Target, an antibiotic biosynthesis monooxygenase from Actinomycetes: MSQNPVVVTAVFQFRPDARDRVRDALRAAAARVHEEPGCELYALHEAEDRLVLVEKWASRRALDTHSAATAVRDLHARVDDLLLAPAEVTVLSPVPSGRPDRGAL

Starting binder, a nanobody (VHH): QVQLQESGGGLVQAGGSLRLSCAASGRGLTPSQMGWFRKAPGKEREFVAAIIFTLGPIYYADSVKGRFAFSRDNAKNTVYLQMNSLKPEDTAVYYCVAEFIEKLDPNVEKLTWYWGQGTQVTVSS

Here is the predicted structure of the unmutated complex.
Amino acid sequence: MSQNPVVVTAVFQFRPDARDRVRDALRAAAARVHEEPGCELYALHEAEDRLVLVEKWASRRALDTHSAATAVRDLHARVDDLLLAPAEVTVLSPVPSGRPDRGAL
Amino acid sequence: QVQLQESGGGLVQAGGSLRLSCAASGRGLTPSQMGWFRKAPGKEREFVAAIIFTLGPIYYADSVKGRFAFSRDNAKNTVYLQMNSLKPEDTAVYYCVAEFIEKLDPNVEKLTWYWGQGTQVTVSS
């Protein structure tokens, strides 16, 4: 298996009174994560009851290195007790198809 | 289904030592990392030490480097935190943390982060 990019979705179901605090923590984390080696996408999205990251990492090792970085450690410290359940983090393999600009992240 | 079982907290005078341990268990789950955070009264929780198993090195917060020693027993999914030269500012609830991997198929992994219940460490001056 070649060292291909990985895609991650992370879902943060926040307590009703914690939306702003979780959003602020994730925005602060994103600014730092964007400077980490191998980060190709770290994009925050907001819904009524949750915040969602869509991420792309150059390799699995880049993702593993990210999980050791200070931005992620600080994020856990700030948000984990503001969530209804642990963040739902799913690591996926891309399946590029069709137009490169629309069929791949 | 994941359980983190912490032990070893207590009351100690400044300059003293304590050893924390945390055993992790869960069917069909593989830990990707284990470590320790702490929460002092009136402060946000902060990172103390961890290992990411695929990377290998042990990571420490600057405030504890040289005083705390993290170790693991791979056979038991157990980690330890040897805390030496304790200071009153080390007073906190210490939490074991672990991230577990669930491989749903060759292309999909689910990563879940768990916190233990915490063990109180109190360092008197």

Residues are numbered sequentially along each chain, without an antibody numbering scheme. All structures are models, and every effect on binding is computed from their interfaces rather than measured.

The site spans a helical face of the target, from R60 to D81, and a strand with flanking loops, from P86 to S93. The binder's CDR3 runs along that strand, pairing backbones with target V89, V91 and S93. CDR2 meets target D64, S67 and A68, while the framework covers target R73, H76, A77, D80 and D81. Every swap is in the binder, and each variant is built on and compared with the best design so far.

## Variant 1

Problem: What follows from Y59I in CDR2 and L111F in CDR3?

Solution: The calculation disfavors the pair. I59 only grazes target A68, where tyrosine packed, while F111 keeps leucine's contacts with target V89 and V91. Hydrogen bonds from binder T54 to target D64 and binder W113 to target D80 disappear, so the cost may be partly indirect.

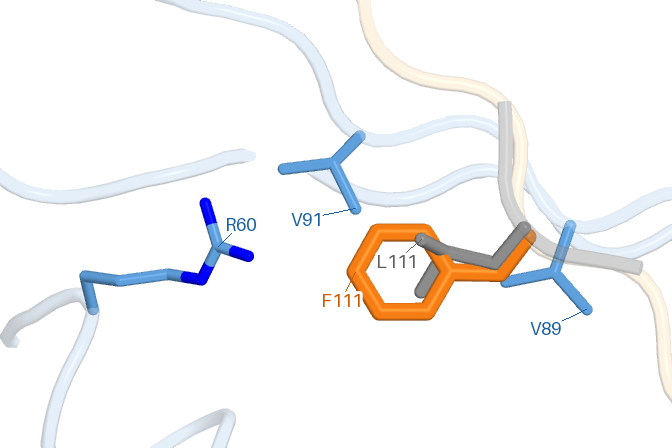
L111F beside target R60, V89 and V91, with the old side chain gray, the new one orange and target residues blue. Dashes in these pictures mark polar contacts in a single prediction; only those that persist from model to model count as bonds in the text.

## Variant 2

Problem: How do I52N and T54S in CDR2 fare with W113R in CDR3?

Solution: They are predicted to be deleterious. N52 trades packing for a hydrogen bond to target S67, S54 still bonds to target D64, and R113 forms a salt bridge with target D80. Binder W115, however, loses its packing on target H76. New polar contacts may not repay lost packing, since they must compete with water.

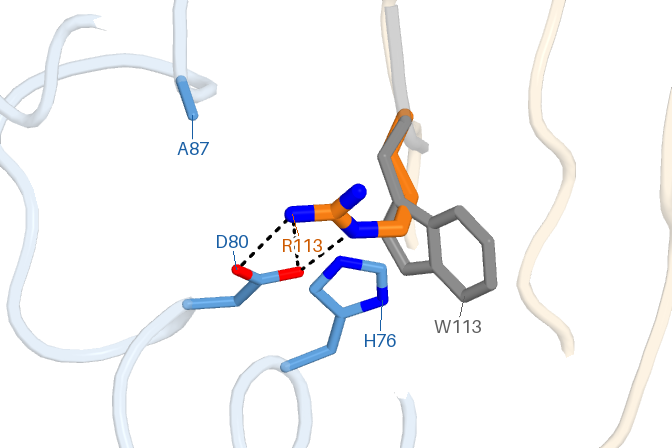
W113R with target H76, D80 and A87.

## Variant 3

Problem: What happens with smaller side chains, Q33S in CDR1 and W113T in CDR3?

Solution: This variant is disfavored by the calculation. Position 33 loses its faint touch on target S67. T113 still packs on target H76 but lacks tryptophan's hydrogen bond to target D80, and binder R45 loses its salt bridge with target D81. A loosened hold on this helix is a plausible cause.

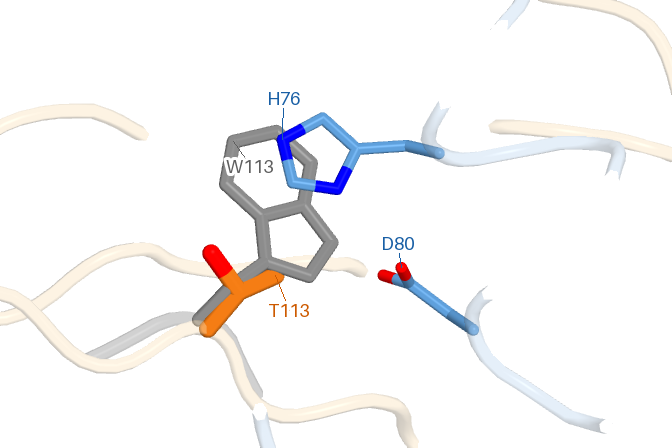
W113T with target H76 and D80.

## Variant 4

Problem: What do Y59W in CDR2 and V108A in CDR3 do?

Solution: The pair is predicted to be strongly deleterious, and the model cannot place the binder reliably. Y59 had packed on target A68, and V108 on target L92. Tryptophan may crowd the first contact, or alanine may underfill the second.

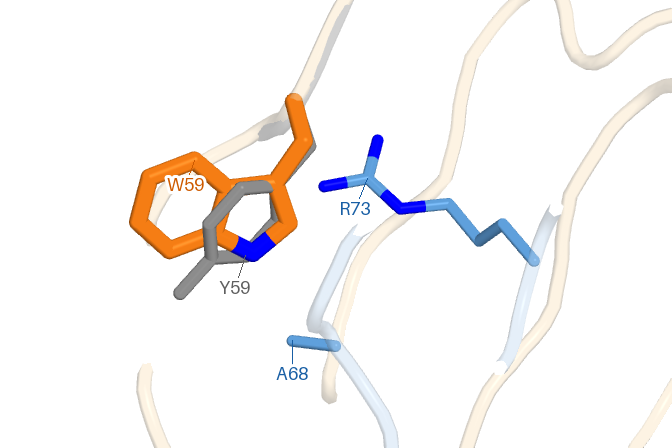
Y59W, overlaid on the earlier pose, with target A68 and R73.

## Variant 5

Problem: How does the design respond to L55Q in CDR2 and E109K in CDR3?

Solution: The calculation strongly disfavors the result and finds no dependable binding mode. L55 had rested on target D64, and E109 had formed a salt bridge with target R60. Lysine would put like charges together, a likely penalty, though L55Q may contribute.

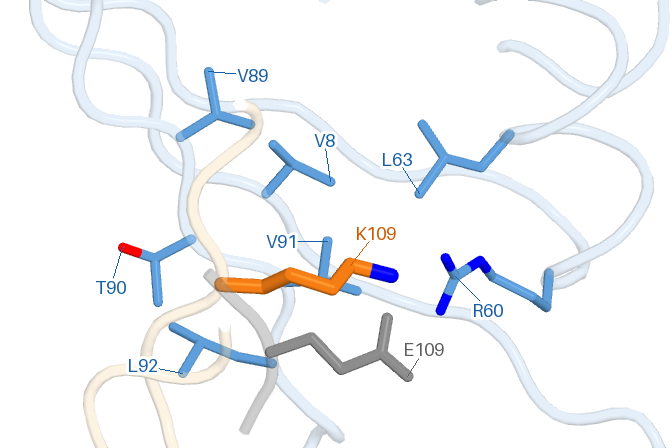
E109K, overlaid on the earlier pose, with target R60 and strand residues V89 to L92.

## Variant 6

Problem: What comes of larger side chains, T54F in CDR2 and V108I in CDR3?

Solution: The effect is predicted to be deleterious. I108 packs on target L92 as valine did, while F54 replaces a hydrogen bond to target D64 with packing. Binder L55 and Y59 lose their packing, and binder W113 its bond to target D80. The new ring may be displacing CDR2.

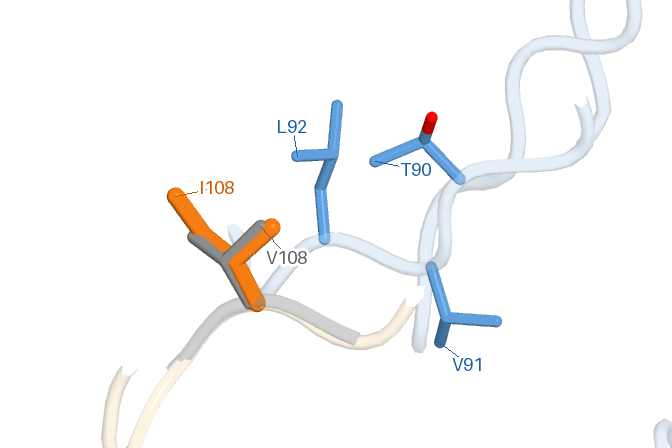
V108I with target T90, V91 and L92.

## Variant 7

Problem: What is the effect of E102R and W113Y, both in CDR3?

Solution: The calculation favors the pair, and both swaps are carried forward. Y113 keeps an aromatic ring against target H76, without the hydrogen bond to target D80. Position 102 has no lasting target contact before or after. The contacts do not explain the gain, and neither swap can be credited alone.

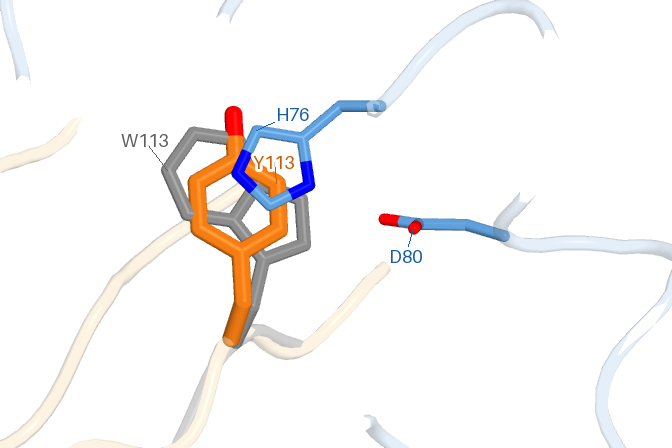
W113Y with target H76 and D80.

## Variant 8

Problem: How do N107R and L111V fare along the CDR3 strand?

Solution: They are predicted to be strongly deleterious. R107 keeps the backbone pairing with target S93 and adds a hydrogen bond there. V111 still packs on target V89 but no longer on V91, and binder T54 loses its bond to target D64. Valine may be too short to cover this hydrophobic patch.

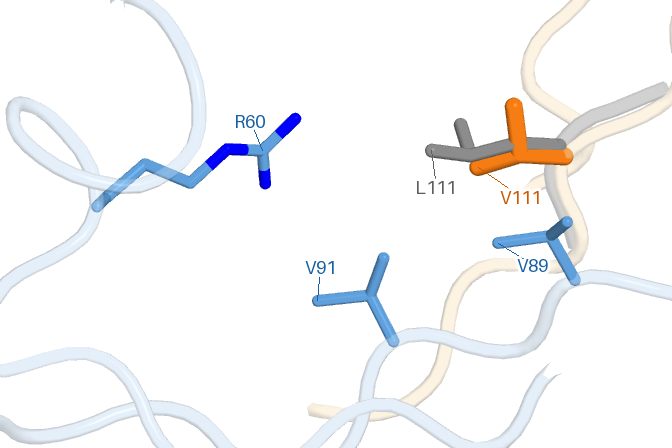
L111V with target R60, V89 and V91.

## Variant 9

Problem: What follows from L55A in CDR2 and Y113M in CDR3?

Solution: The variant is strongly disfavored by the calculation. A55 loses leucine's contact with target D64, and binder T54 stops hydrogen bonding to that residue. M113 still packs on target H76, though a flexible chain may fit a histidine less well than a flat ring does.

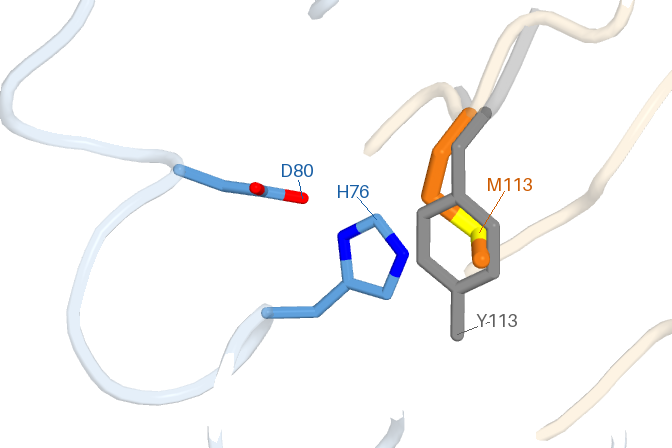
Y113M with target H76 and D80.

## Variant 10

Problem: What happens when I52N in CDR2 accompanies Y113S in CDR3?

Solution: The prediction is strongly deleterious. N52 only brushes target A68, and S113 only brushes target H76, where their predecessors packed. Binder Q33 gains a hydrogen bond to the backbone of target S67, while T54 loses its bond to target D64. Thinner packing in both loops probably matters.

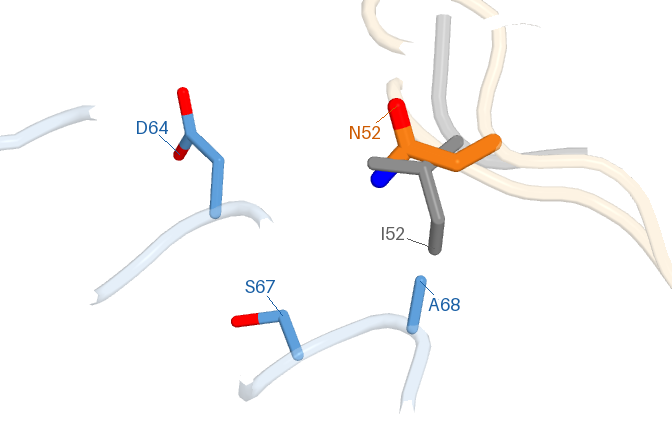
I52N with target D64, S67 and A68.

## Variant 11

Problem: And when I52N accompanies P57E, also in CDR2?

Solution: This pair is predicted to be beneficial and joins the best design so far. N52 keeps the packing on target A68, while position 57 remains out of steady contact. Binder Q33 bonds to the backbone of target S67, Y59 gains packing on target R73, and T54 switches from bonding to packing on target D64. Since variant 10 shares I52N, the difference lies in keeping Y113, adding E57, or both.

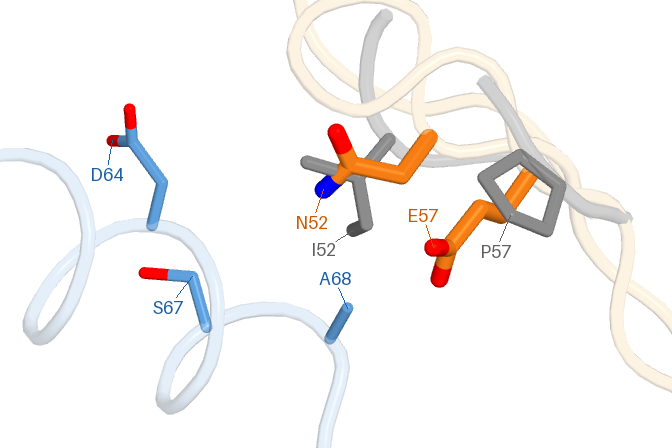
I52N and P57E with target D64, S67 and A68.

## Variant 12

Problem: What do Q33D in CDR1, and T54A and G56D in CDR2, do together?

Solution: The calculation favors them, and all are carried forward. D33 exchanges the bond to target S67 for a salt bridge with target R73, from which binder Y59 withdraws. A54 still packs on target D64, and position 56 stays out of steady contact. The new charge pair is a plausible contributor, though it is not tested alone.

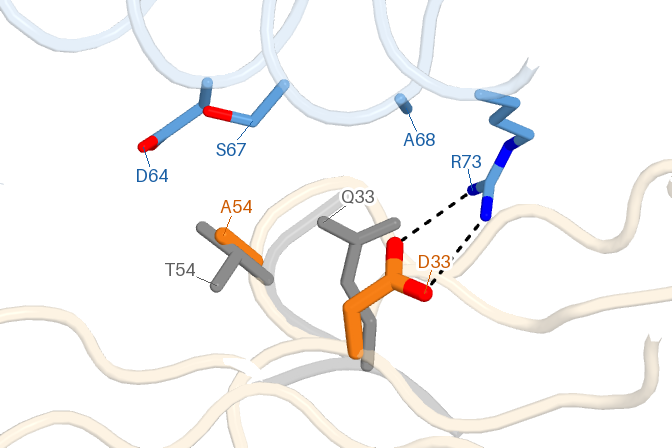
Q33D and T54A with target D64, S67, A68 and R73.

## Variant 13

Problem: How does Y59W in CDR2 fare alongside V108P in CDR3?

Solution: The pair is strongly disfavored by the calculation, leaving the binder's placement uncertain. Proline could distort the strand where V108 packed on target L92. Tryptophan could again crowd target A68, but both Y59W variants also change position 108, so the causes cannot be separated.

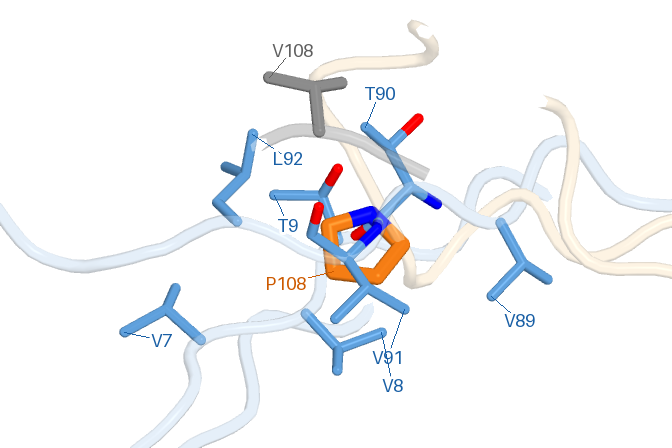
V108P, overlaid on the earlier pose, with target V7 to T9 and V89 to L92.

## Variant 14

Problem: What comes of A50V in CDR2 with E109Y and Y113E in CDR3?

Solution: The combination is predicted to be strongly deleterious, with no trustworthy model of the complex. Tyrosine cannot supply E109's salt bridge to target R60, and E113 would replace the ring on target H76 with an acid near target D80. V50 adds bulk where alanine skimmed target R73. Any of these could be responsible.

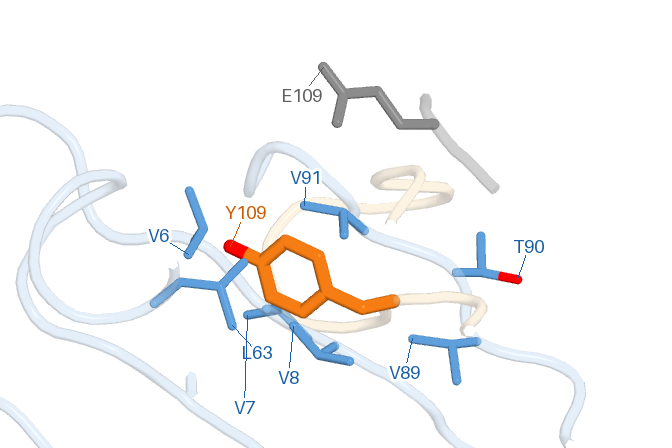
E109Y, overlaid on the earlier pose, with target L63 and V89 to V91.

## Variant 15

Problem: What is the effect of N107Y and Y113N, both in CDR3?

Solution: The calculation strongly disfavors them. Y107 loses the backbone pairing and packing with target S93. N113 hydrogen bonds to target H76 instead of packing on it, and binder W115 loses its packing there too. CDR3 appears to loosen at both ends of its contact stretch.

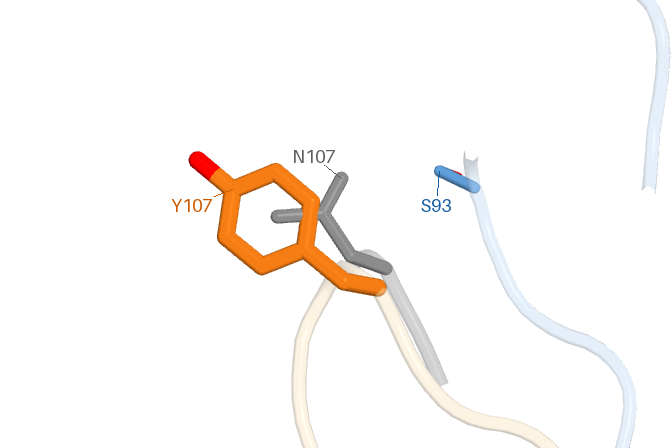
N107Y with target S93.

## Variant 16

Problem: How does N52Q in CDR2 fare with K110R and Y113W in CDR3?

Solution: The set is predicted to be deleterious. Q52 adds a hydrogen bond to target S67, and W113 adds one to target H76. R110, where lysine made only light contact, gains a salt bridge with target E88 and a bond to target T90. Binder N107 loses its packing on target S93, but the contacts, mostly gains, do not readily explain the result.

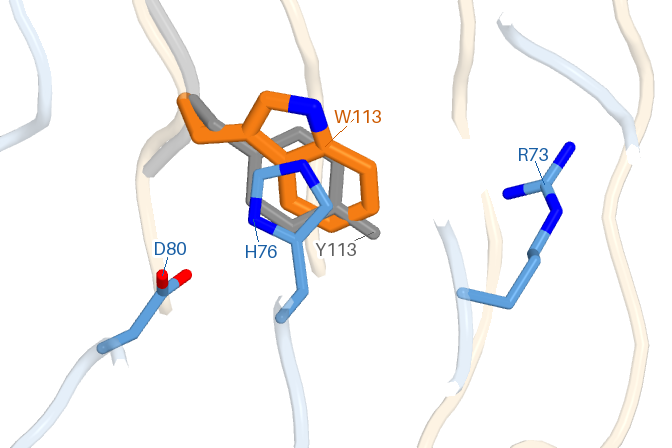
Y113W with target R73, H76 and D80.

## Variant 17

Problem: What follows from N52W in CDR2 and L111V in CDR3?

Solution: The variant is strongly disfavored by the calculation, and no reliable pose emerges. Tryptophan may be too large where N52 sat against target A68. Valine may again fall short of target V91, as in variant 8.

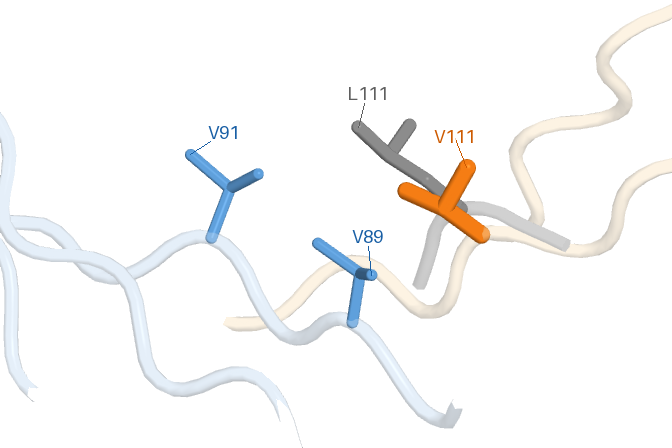
L111V with target V89 and V91.

## What this target wants

The best design overall is variant 12, carrying Q33D, I52N, T54A, G56D, P57E, E102R and W113Y. Its modelled interface is confident, and the calculation strongly favors it over the start.

Final sequence: QVQLQESGGGLVQAGGSLRLSCAASGRGLTPSDMGWFRKAPGKEREFVAAINFALDEIYYADSVKGRFAFSRDNAKNTVYLQMNSLKPEDTAVYYCVAEFIRKLDPNVEKLTYYWGQGTQVTVSS

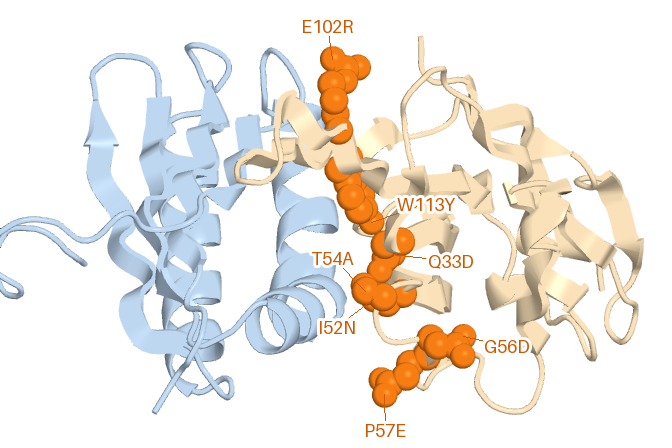
The whole final complex, with the target pale blue, the binder pale orange and side chains that differ from the start as orange spheres.

Because swaps always come in groups, preferences at single positions are inferences. Along the target's strand, the predictions favor keeping CDR3's backbone pairing, with N107 at target S93, V108 on target L92, an acid at 109 facing target R60, and leucine at 111 covering target V89 and V91.

On the helical face, they favor tyrosine at 113 against target H76 and an acid at 33 facing target R73. In CDR2, the favored design has compact N52 and A54, with L55 on target R61 and D64, and Y59 on target A68. Framework residues F37, R45, F47 and W115, never varied, hold the target from R73 to D81.

The predictions disfavor variants that put bulky rings at 52 or 54, replace Y59, remove the acid at 109, shorten L111 or lose the aromatic ring at 113. Extra hydrogen bonds and salt bridges do not reliably help, and the favored variants add their changes while preserving the strand pairing and most of the packing.